User: The target is a bacterial DUF2185 domain-containing protein: MKIQVGYIIASHDVIKSGKSIGYLYREEPDSKEDSGWRVFSGLENKEYVENANNFSMYNASTIVEIDPLIATVLETPYPASFERDEESGCFVRIKE

The starting antibody Fv, numbered sequentially along each chain, is: VH: QVQLVQSGAEVKKPGASVKVSCKASGYTFTKREINWVRQAPGQGLEWMGLINPLDGKTNYAQKLQGRVTMTTDTSTSTAYMELRSLRSDDTAVYYCARWDYVYGLLYWGQGTLVTVSS VL: DIQMTQSPSSLSASVGDRVTITCKASQNINKKVGWYQQKPGKAPKRLIYSARRRLSGVPSRFSGSGSGTEFTLTISNLQPEDFATYYCQQDKSVPVTFGQGTKLEIK

A model of the two together, with the target as the first chain:
Amino acid sequence: MKIQVGYIIASHDVIKSGKSIGYLYREEPDSKEDSGWRVFSGLENKEYVENANNFSMYNASTIVEIDPLIATVLETPYPASFERDEESGCFVRIKE
Amino acid sequence: QVQLVQSGAEVKKPGASVKVSCKASGYTFTKREINWVRQAPGQGLEWMGLINPLDGKTNYAQKLQGRVTMTTDTSTSTAYMELRSLRSDDTAVYYCARWDYVYGLLYWGQGTLVTVSS
Amino acid sequence: DIQMTQSPSSLSASVGDRVTITCKASQNINKKVGWYQQKPGKAPKRLIYSARRRLSGVPSRFSGSGSGTEFTLTISNLQPEDFATYYCQQDKSVPVTFGQGTKLEIK
Repeated sequence: MKIQVGYIIASHDVIKSGKSIGYLYREEPDSKEDSGWRVFSGLENKEYVENANNFSMYNASTIVEIDPLIATVLETPYPASFERDEESGCFVRIKE
Repeated sequence: QVQLVQSGAEVKKPGASVKVSCKASGYTFTKREINWVRQAPGQGLEWMGLINPLDGKTNYAQKLQGRVTMTTDTSTSTAYMELRSLRSDDTAVYYCARWDYVYGLLYWGQGTLVTVSS
Repeated sequence: DIQMTQSPSSLSASVGDRVTITCKASQNINKKVGWYQQKPGKAPKRLIYSARRRLSGVPSRFSGSGSGTEFTLTISNLQPEDFATYYCQQDKSVPVTFGQGTKLEIK
């Protein structure tokens, strides 16, 4: 099945610096075109995250090409958050 | 599950120092910043600063600059906050709290009462 | 630094009432606001993130709203357990700052 979730906001640490995706969360979308997904390497500190210039919008297919394992979680309804388990390499849901 | 457990209450004299510990469990300690927040009796919440356990980088509230030191010990997953040159108005409950990307300061320690009296 | 000005500082209400607490930021913080409940002797409990989103387990009678510089927490159909102190907090930047708090007391 094709994944149709809207655009994903991703840190440049993932997209431009090539680091693995280590953390992602889904919040309520701001529009129909917004998936609500926000994607991180997991190495970004609060100062990095505070600067909107460190992030851009991407097609979900672009993000899946970088890391196919995110496809397993992209249809999860918001709110949701996931962290990559270093041992298994899989995304594990964080319980709030 | 994420848990932050702090050291016990302390009584100090003016001019002394205090070091409060915050032991973290349920997550990879180096992946999230630890914040420290205090609350004087009957007063509001005051952010003191934060530390990134990955690289030891800190950011302190300007009011406390020069009196506070935040450190971590990654081998024990423990954060520490040391406040020096204590004054009576440093009497407060001191909390550690973990920052989370989406949820902010969601996970809090139980608090440590520090009483500064002569 | 971003200042958070919270009003009122205290508020008396009865069980069943609807109350509103307001927080104003000194500059635009988009939706980077949290709301906390604190009961005596306890750590603050986060209720709301991103201005209007409830954390898991928070009753629907708690409602956050706002964007930019003005934010509200509304508590409908007040219950006895809701009498506590409430804080807003900006998440936009360090230093992290809190409103001075609103003590909600039973009338």

Reply: Every structure and binding effect here is a computed best guess, not a measurement.

User: With H: and L: marking the binder's heavy and light chains, and target residues unprefixed, is there any binding benefit from H:V102Q?

Reply: Yes, a large predicted benefit, and this variant becomes the working design. Both side chains at this CDR-H3 position rest against Tyr25, but the pose shifts. Salt bridges form from L:Lys32 to Glu50 and L:Arg52 to Asp30, while H:Lys31 trades its Glu86 bridge for contact with Glu83. A neutral, polar side chain may suit these surroundings better.

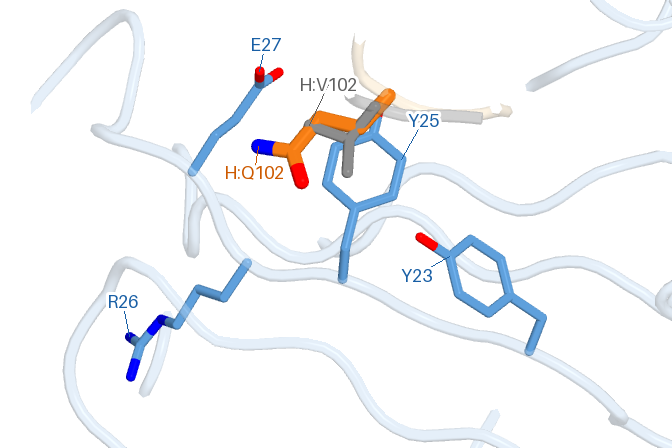
H:V102Q near Tyr23, Tyr25 and Glu27, with the old side chain gray, the new one orange and target residues blue. Here and below, any dashes link polar atoms that lie close in one sampled model; the description keeps to bonds found in a majority of the models.

User: Does H:N35R make this a weaker binder?

Reply: Yes, a much weaker one in the prediction, so it is dropped. H:Asn35 in CDR-H1 only grazes Lys46, and the variant has no reliable pose. A bulky cation beside that lysine may be hard to accommodate.

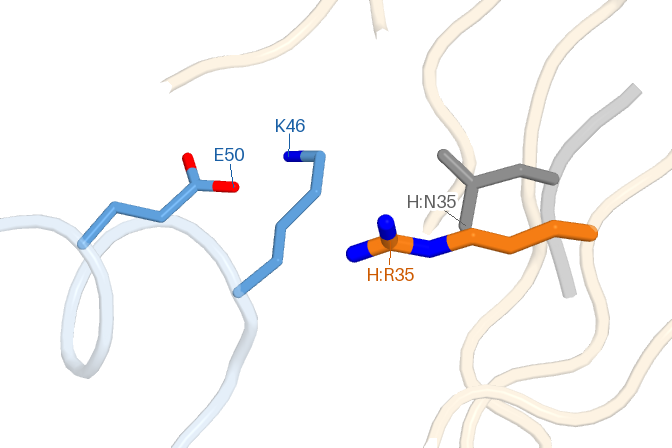
H:N35R near Lys46 and Glu50.

User: True or false: H:D100N would cost some binding.

Reply: False; it gains predicted binding and joins the working design. H:Asp100 in CDR-H3 sits near the similarly charged Glu96. Asparagine just brushes that residue, and H:Arg32 gains a salt bridge to it, plausibly because the repulsion is gone.

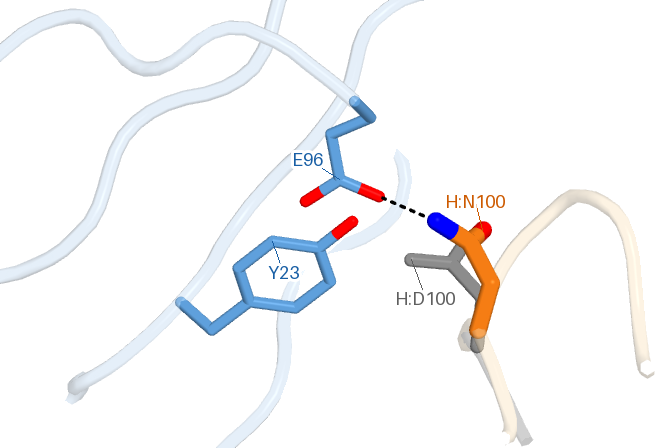
H:D100N near Tyr23 and Glu96.

User: Characterise the effect of L:R52V on binding.

Reply: Neutral: predicted binding is about the same, and arginine stays. By now this CDR-L2 residue only skims Asp30, so there is probably little to lose when valine makes no lasting contact.

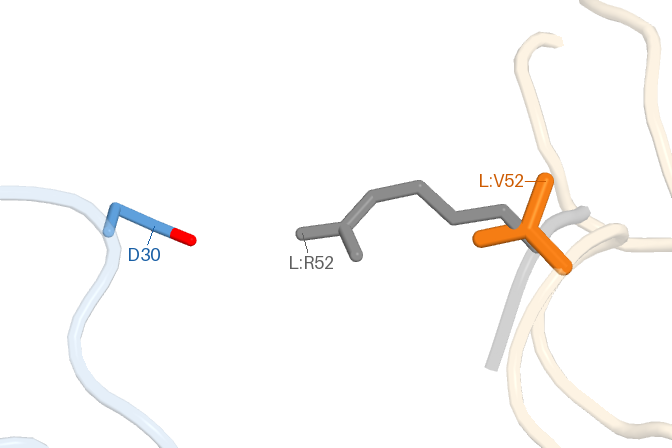
L:R52V near Asp30.

User: Any binding benefit from H:Y101R?

Reply: None; it is a predicted liability and is left out. H:Tyr101 in CDR-H3 lies against Tyr23, Phe40 and Val49 and hydrogen-bonds to the Gly42 backbone. Arginine keeps all this and adds a bond to the Glu44 backbone, so the contacts don't explain the loss. This hydrophobic patch may prefer a ring to a charge.

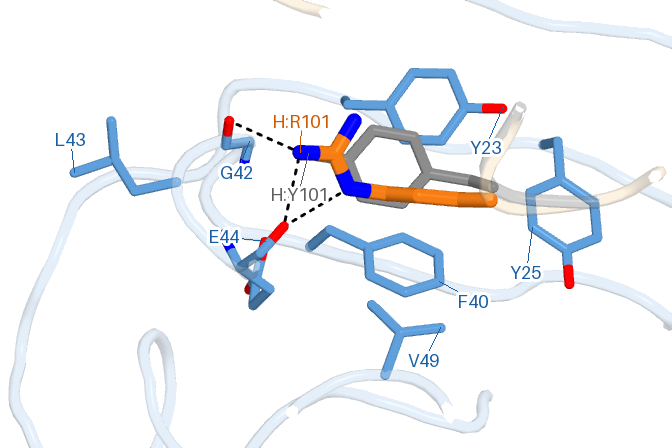
H:Y101R among Tyr23, Phe40, Gly42, Glu44 and Val49.

User: Is the binder weaker with H:R32H?

Reply: Yes, it is expected to be far weaker, so arginine remains. H:Arg32 in CDR-H1 forms salt bridges with Glu83 and Glu96, whereas the variant cannot be placed with confidence. Histidine, shorter and mostly uncharged, probably cannot sustain those pairings.

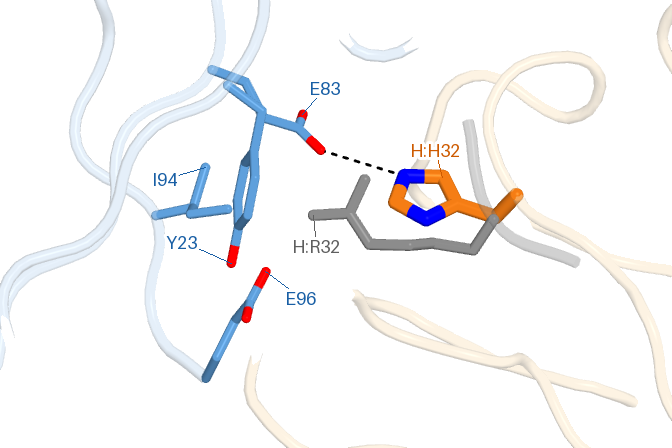
H:R32H near Glu83 and Glu96.

User: True or false: L:Y49L would cost some binding.

Reply: True, predicted binding falls, and the working design stands. This framework tyrosine lightly touches Glu27, while leucine has no stable contact. The effect may be indirect: despite new contacts elsewhere, L:Arg53 loses its links to Glu28 and Asp30, and L:Lys32 its bridge to Glu50.

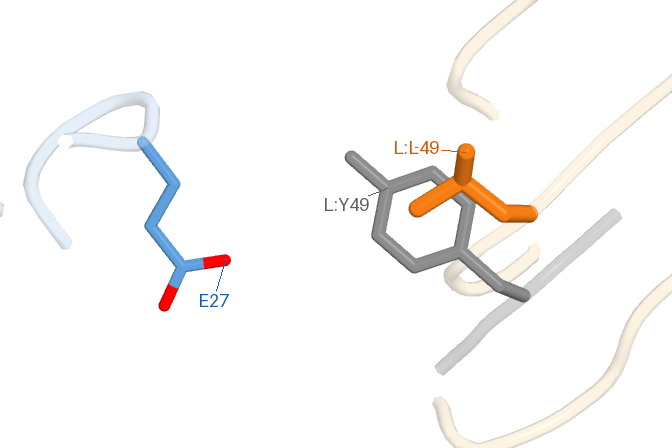
L:Y49L near Glu27.

User: How would you characterise H:Q102K?

Reply: Strongly unfavourable: modelled binding suffers, and glutamine stays. Lysine still leans on Tyr25, though the hydrogen bond from the L:Asp91 backbone to Lys46 disappears. The contacts hardly explain so large a drop, but an acidic target evidently need not welcome positive charge everywhere.

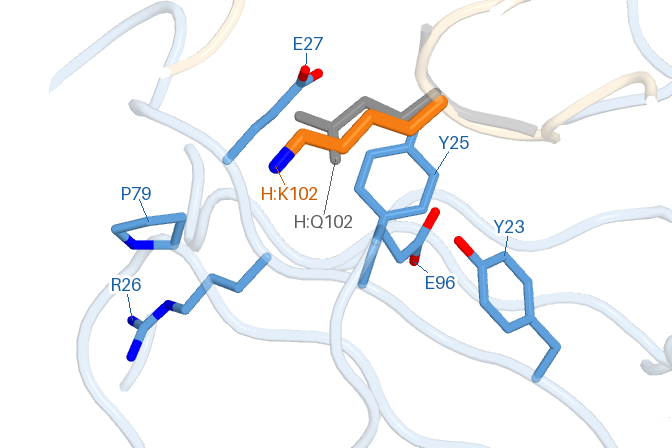
H:Q102K near Tyr25, Glu27 and Glu96.

User: Any benefit from the reversal, H:Q102V?

Reply: None. It is a major predicted liability and is discarded. Valine retains Tyr25 and also touches Glu96, but the H:Arg32 bridge to Glu96 and the L:Asp91 bond to Lys46 are lost. Glutamine outperforms both valine and lysine, suggesting a preference for polarity without charge.

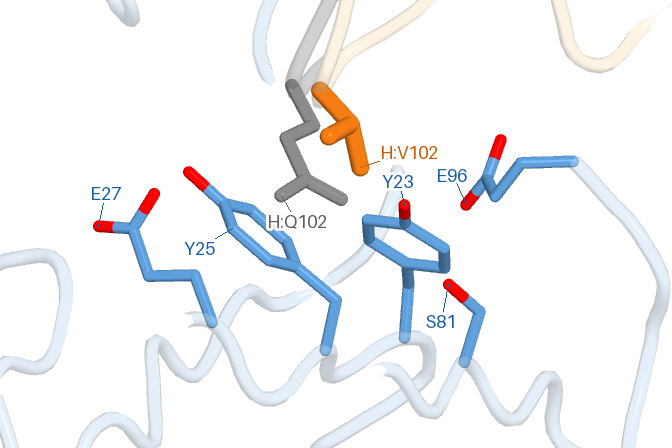
H:Q102V near Tyr25 and Glu96.

User: Does H:Y107G weaken the binder?

Reply: Yes, it is predicted to, so tyrosine is kept. H:Tyr107 in CDR-H3 sits against Glu96 and hydrogen-bonds to its backbone. Glycine makes neither contact and may also loosen the loop.

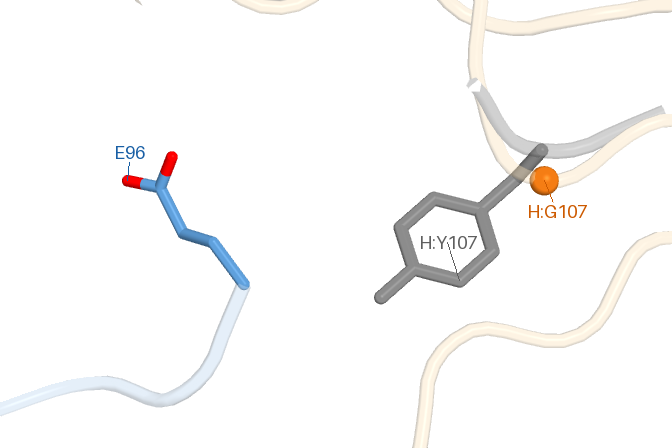
H:Y107G near Glu96.

User: True or false: H:K31N + H:R32K + H:L54E + H:Y101I would cost some binding.

Reply: True, much predicted binding is lost, and the variant is set aside. In CDR-H1, H:Lys31 had bonded to Glu83 and the Arg84 backbone, but asparagine merely grazes Gly42 and Leu43. H:Lys32 keeps neither of arginine's salt bridges. H:Glu54 in CDR-H2 skims Leu43 as leucine did, and H:Ile101 holds the hydrophobic patch without the Gly42 hydrogen bond. The pose also shifts, and no single edit can be blamed.

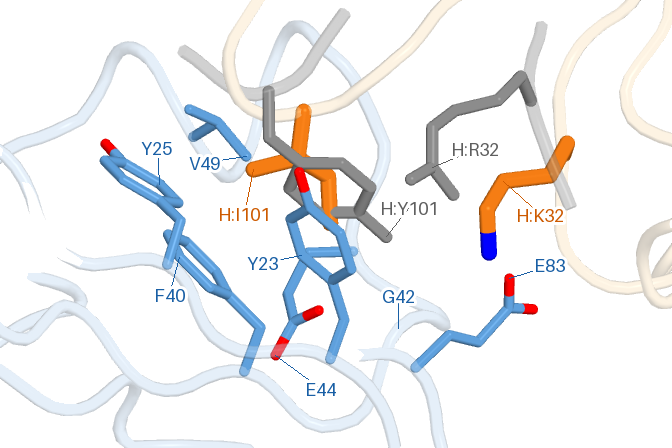
H:Y101I and H:R32K near Tyr23, Phe40, Val49 and Glu83.

User: Characterise the effect of H:E33L.

Reply: Very unfavourable: computed binding suffers badly, so glutamate stays. H:Glu33 in CDR-H1 contacts Asn45 and hydrogen-bonds to the Lys46 backbone. Leucine's side chain cannot make that bond, a plausible cause, although the variant's pose is too uncertain to tell.

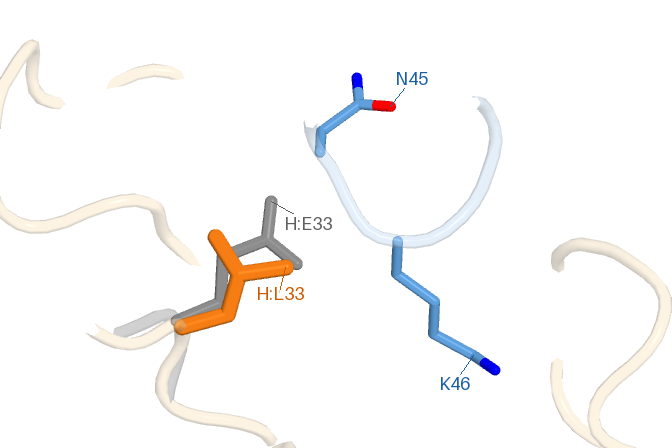
H:E33L laid onto the earlier design's pose, near Asn45 and Lys46.

User: Any binding benefit from H:G104E?

Reply: Yes, a predicted benefit, and it enters the working design. This CDR-H3 glycine has no steady partner, whereas glutamate forms a salt bridge with Lys46. H:Tyr101 also gains a hydrogen bond to Glu44, though L:Lys32 loses its Glu50 bridge. An acid can apparently help against an acidic target when it meets a local positive charge.

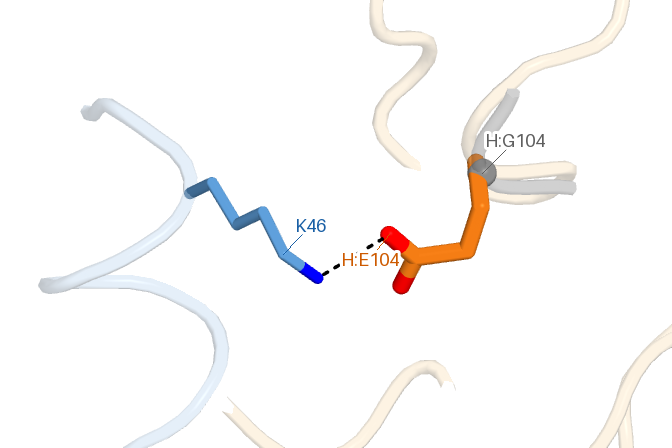
H:G104E near Lys46.

User: Does H:T30R + H:Y103F + L:K31R + L:V96F make a weaker binder?

Reply: Not weaker; it is predicted to be stronger, and all four edits carry forward. In CDR-H1, H:Arg30 bridges to Glu86 where threonine had no partner. In CDR-L3, L:Phe96 presses against Lys46, which valine scarcely reached. H:Phe103 in CDR-H3 contacts Glu96 as tyrosine did, and L:Arg31 in CDR-L1, like lysine, has no lasting contact. The new charge pair and fuller packing may help, but the credit cannot be divided.

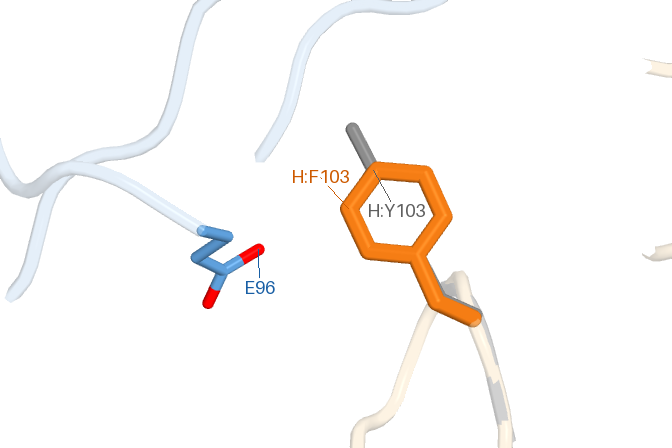
H:Y103F near Glu96.

User: True or false: L:D91N would cost some binding.

Reply: True, predicted binding drops sharply, so aspartate stays. L:Asp91 in CDR-L3 bonds to Lys46 through its own backbone, while asparagine only brushes Lys46 and Glu50. L:Lys92 also loses its salt bridge to Glu50. The negative charge may help position this loop beside Lys46.

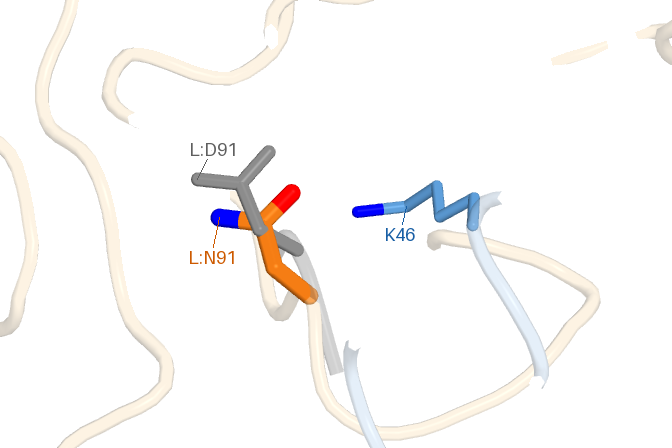
L:D91N near Lys46.

User: Characterise the effect of H:R30K.

Reply: Neutral: expected binding is essentially unaltered, and the working design keeps arginine. Lysine loses the Glu86 bridge and finds no other partner, which suggests that this bridge is dispensable.

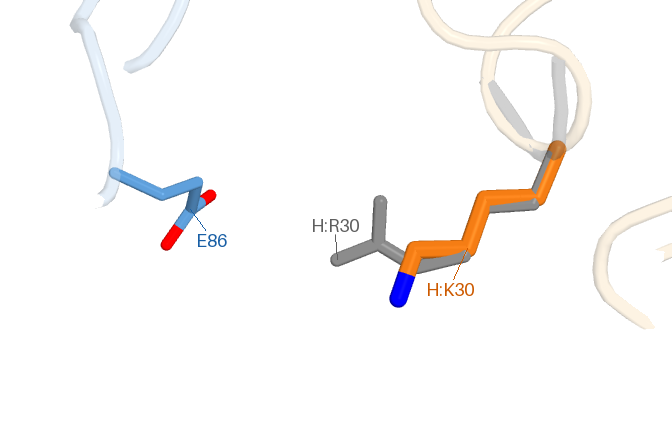
H:R30K near Glu86.

User: Which design comes out best, and what does this target want?

Reply: The best carries H:T30R + H:D100N + H:V102Q + H:Y103F + H:G104E + L:K31R + L:V96F. It has a confidently modelled interface and is predicted to bind far better than the start. Its sequence is: VH: QVQLVQSGAEVKKPGASVKVSCKASGYTFRKREINWVRQAPGQGLEWMGLINPLDGKTNYAQKLQGRVTMTTDTSTSTAYMELRSLRSDDTAVYYCARWNYQFELLYWGQGTLVTVSS VL: DIQMTQSPSSLSASVGDRVTITCKASQNINRKVGWYQQKPGKAPKRLIYSARRRLSGVPSRFSGSGSGTEFTLTISNLQPEDFATYYCQQDKSVPFTFGQGTKLEIK

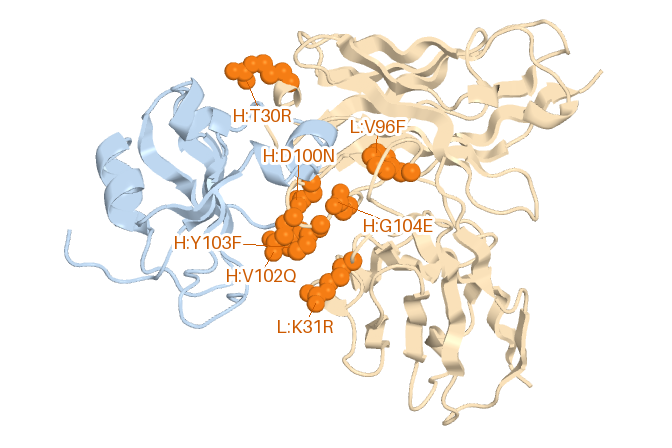
The whole final complex, target pale blue and binder pale orange, with side chains that differ from the start as orange spheres.

The predictions favour an interface centred on CDR-H3: aromatic H:Tyr101 against Tyr23, Phe40 and Val49, neutral polar H:Gln102 on Tyr25, and uncharged H:Asn100 near Glu96, which pairs with H:Arg32 from CDR-H1. Around Lys46 they favour the acids H:Glu33, H:Glu104 and L:Asp91, with the rings of H:Trp99 and L:Phe96 alongside. H:Tyr107 and L:Tyr49 appear worth keeping, while H:Arg30 and L:Arg52 tolerate the replacements tried.

They disfavour removing the charge from H:Arg32, H:Glu33 or L:Asp91, returning H:Gln102 to valine, and putting cations in place of H:Asn35, H:Tyr101 or H:Gln102. Charge seems to help when it matches the nearby residues, whatever the target's overall acidity.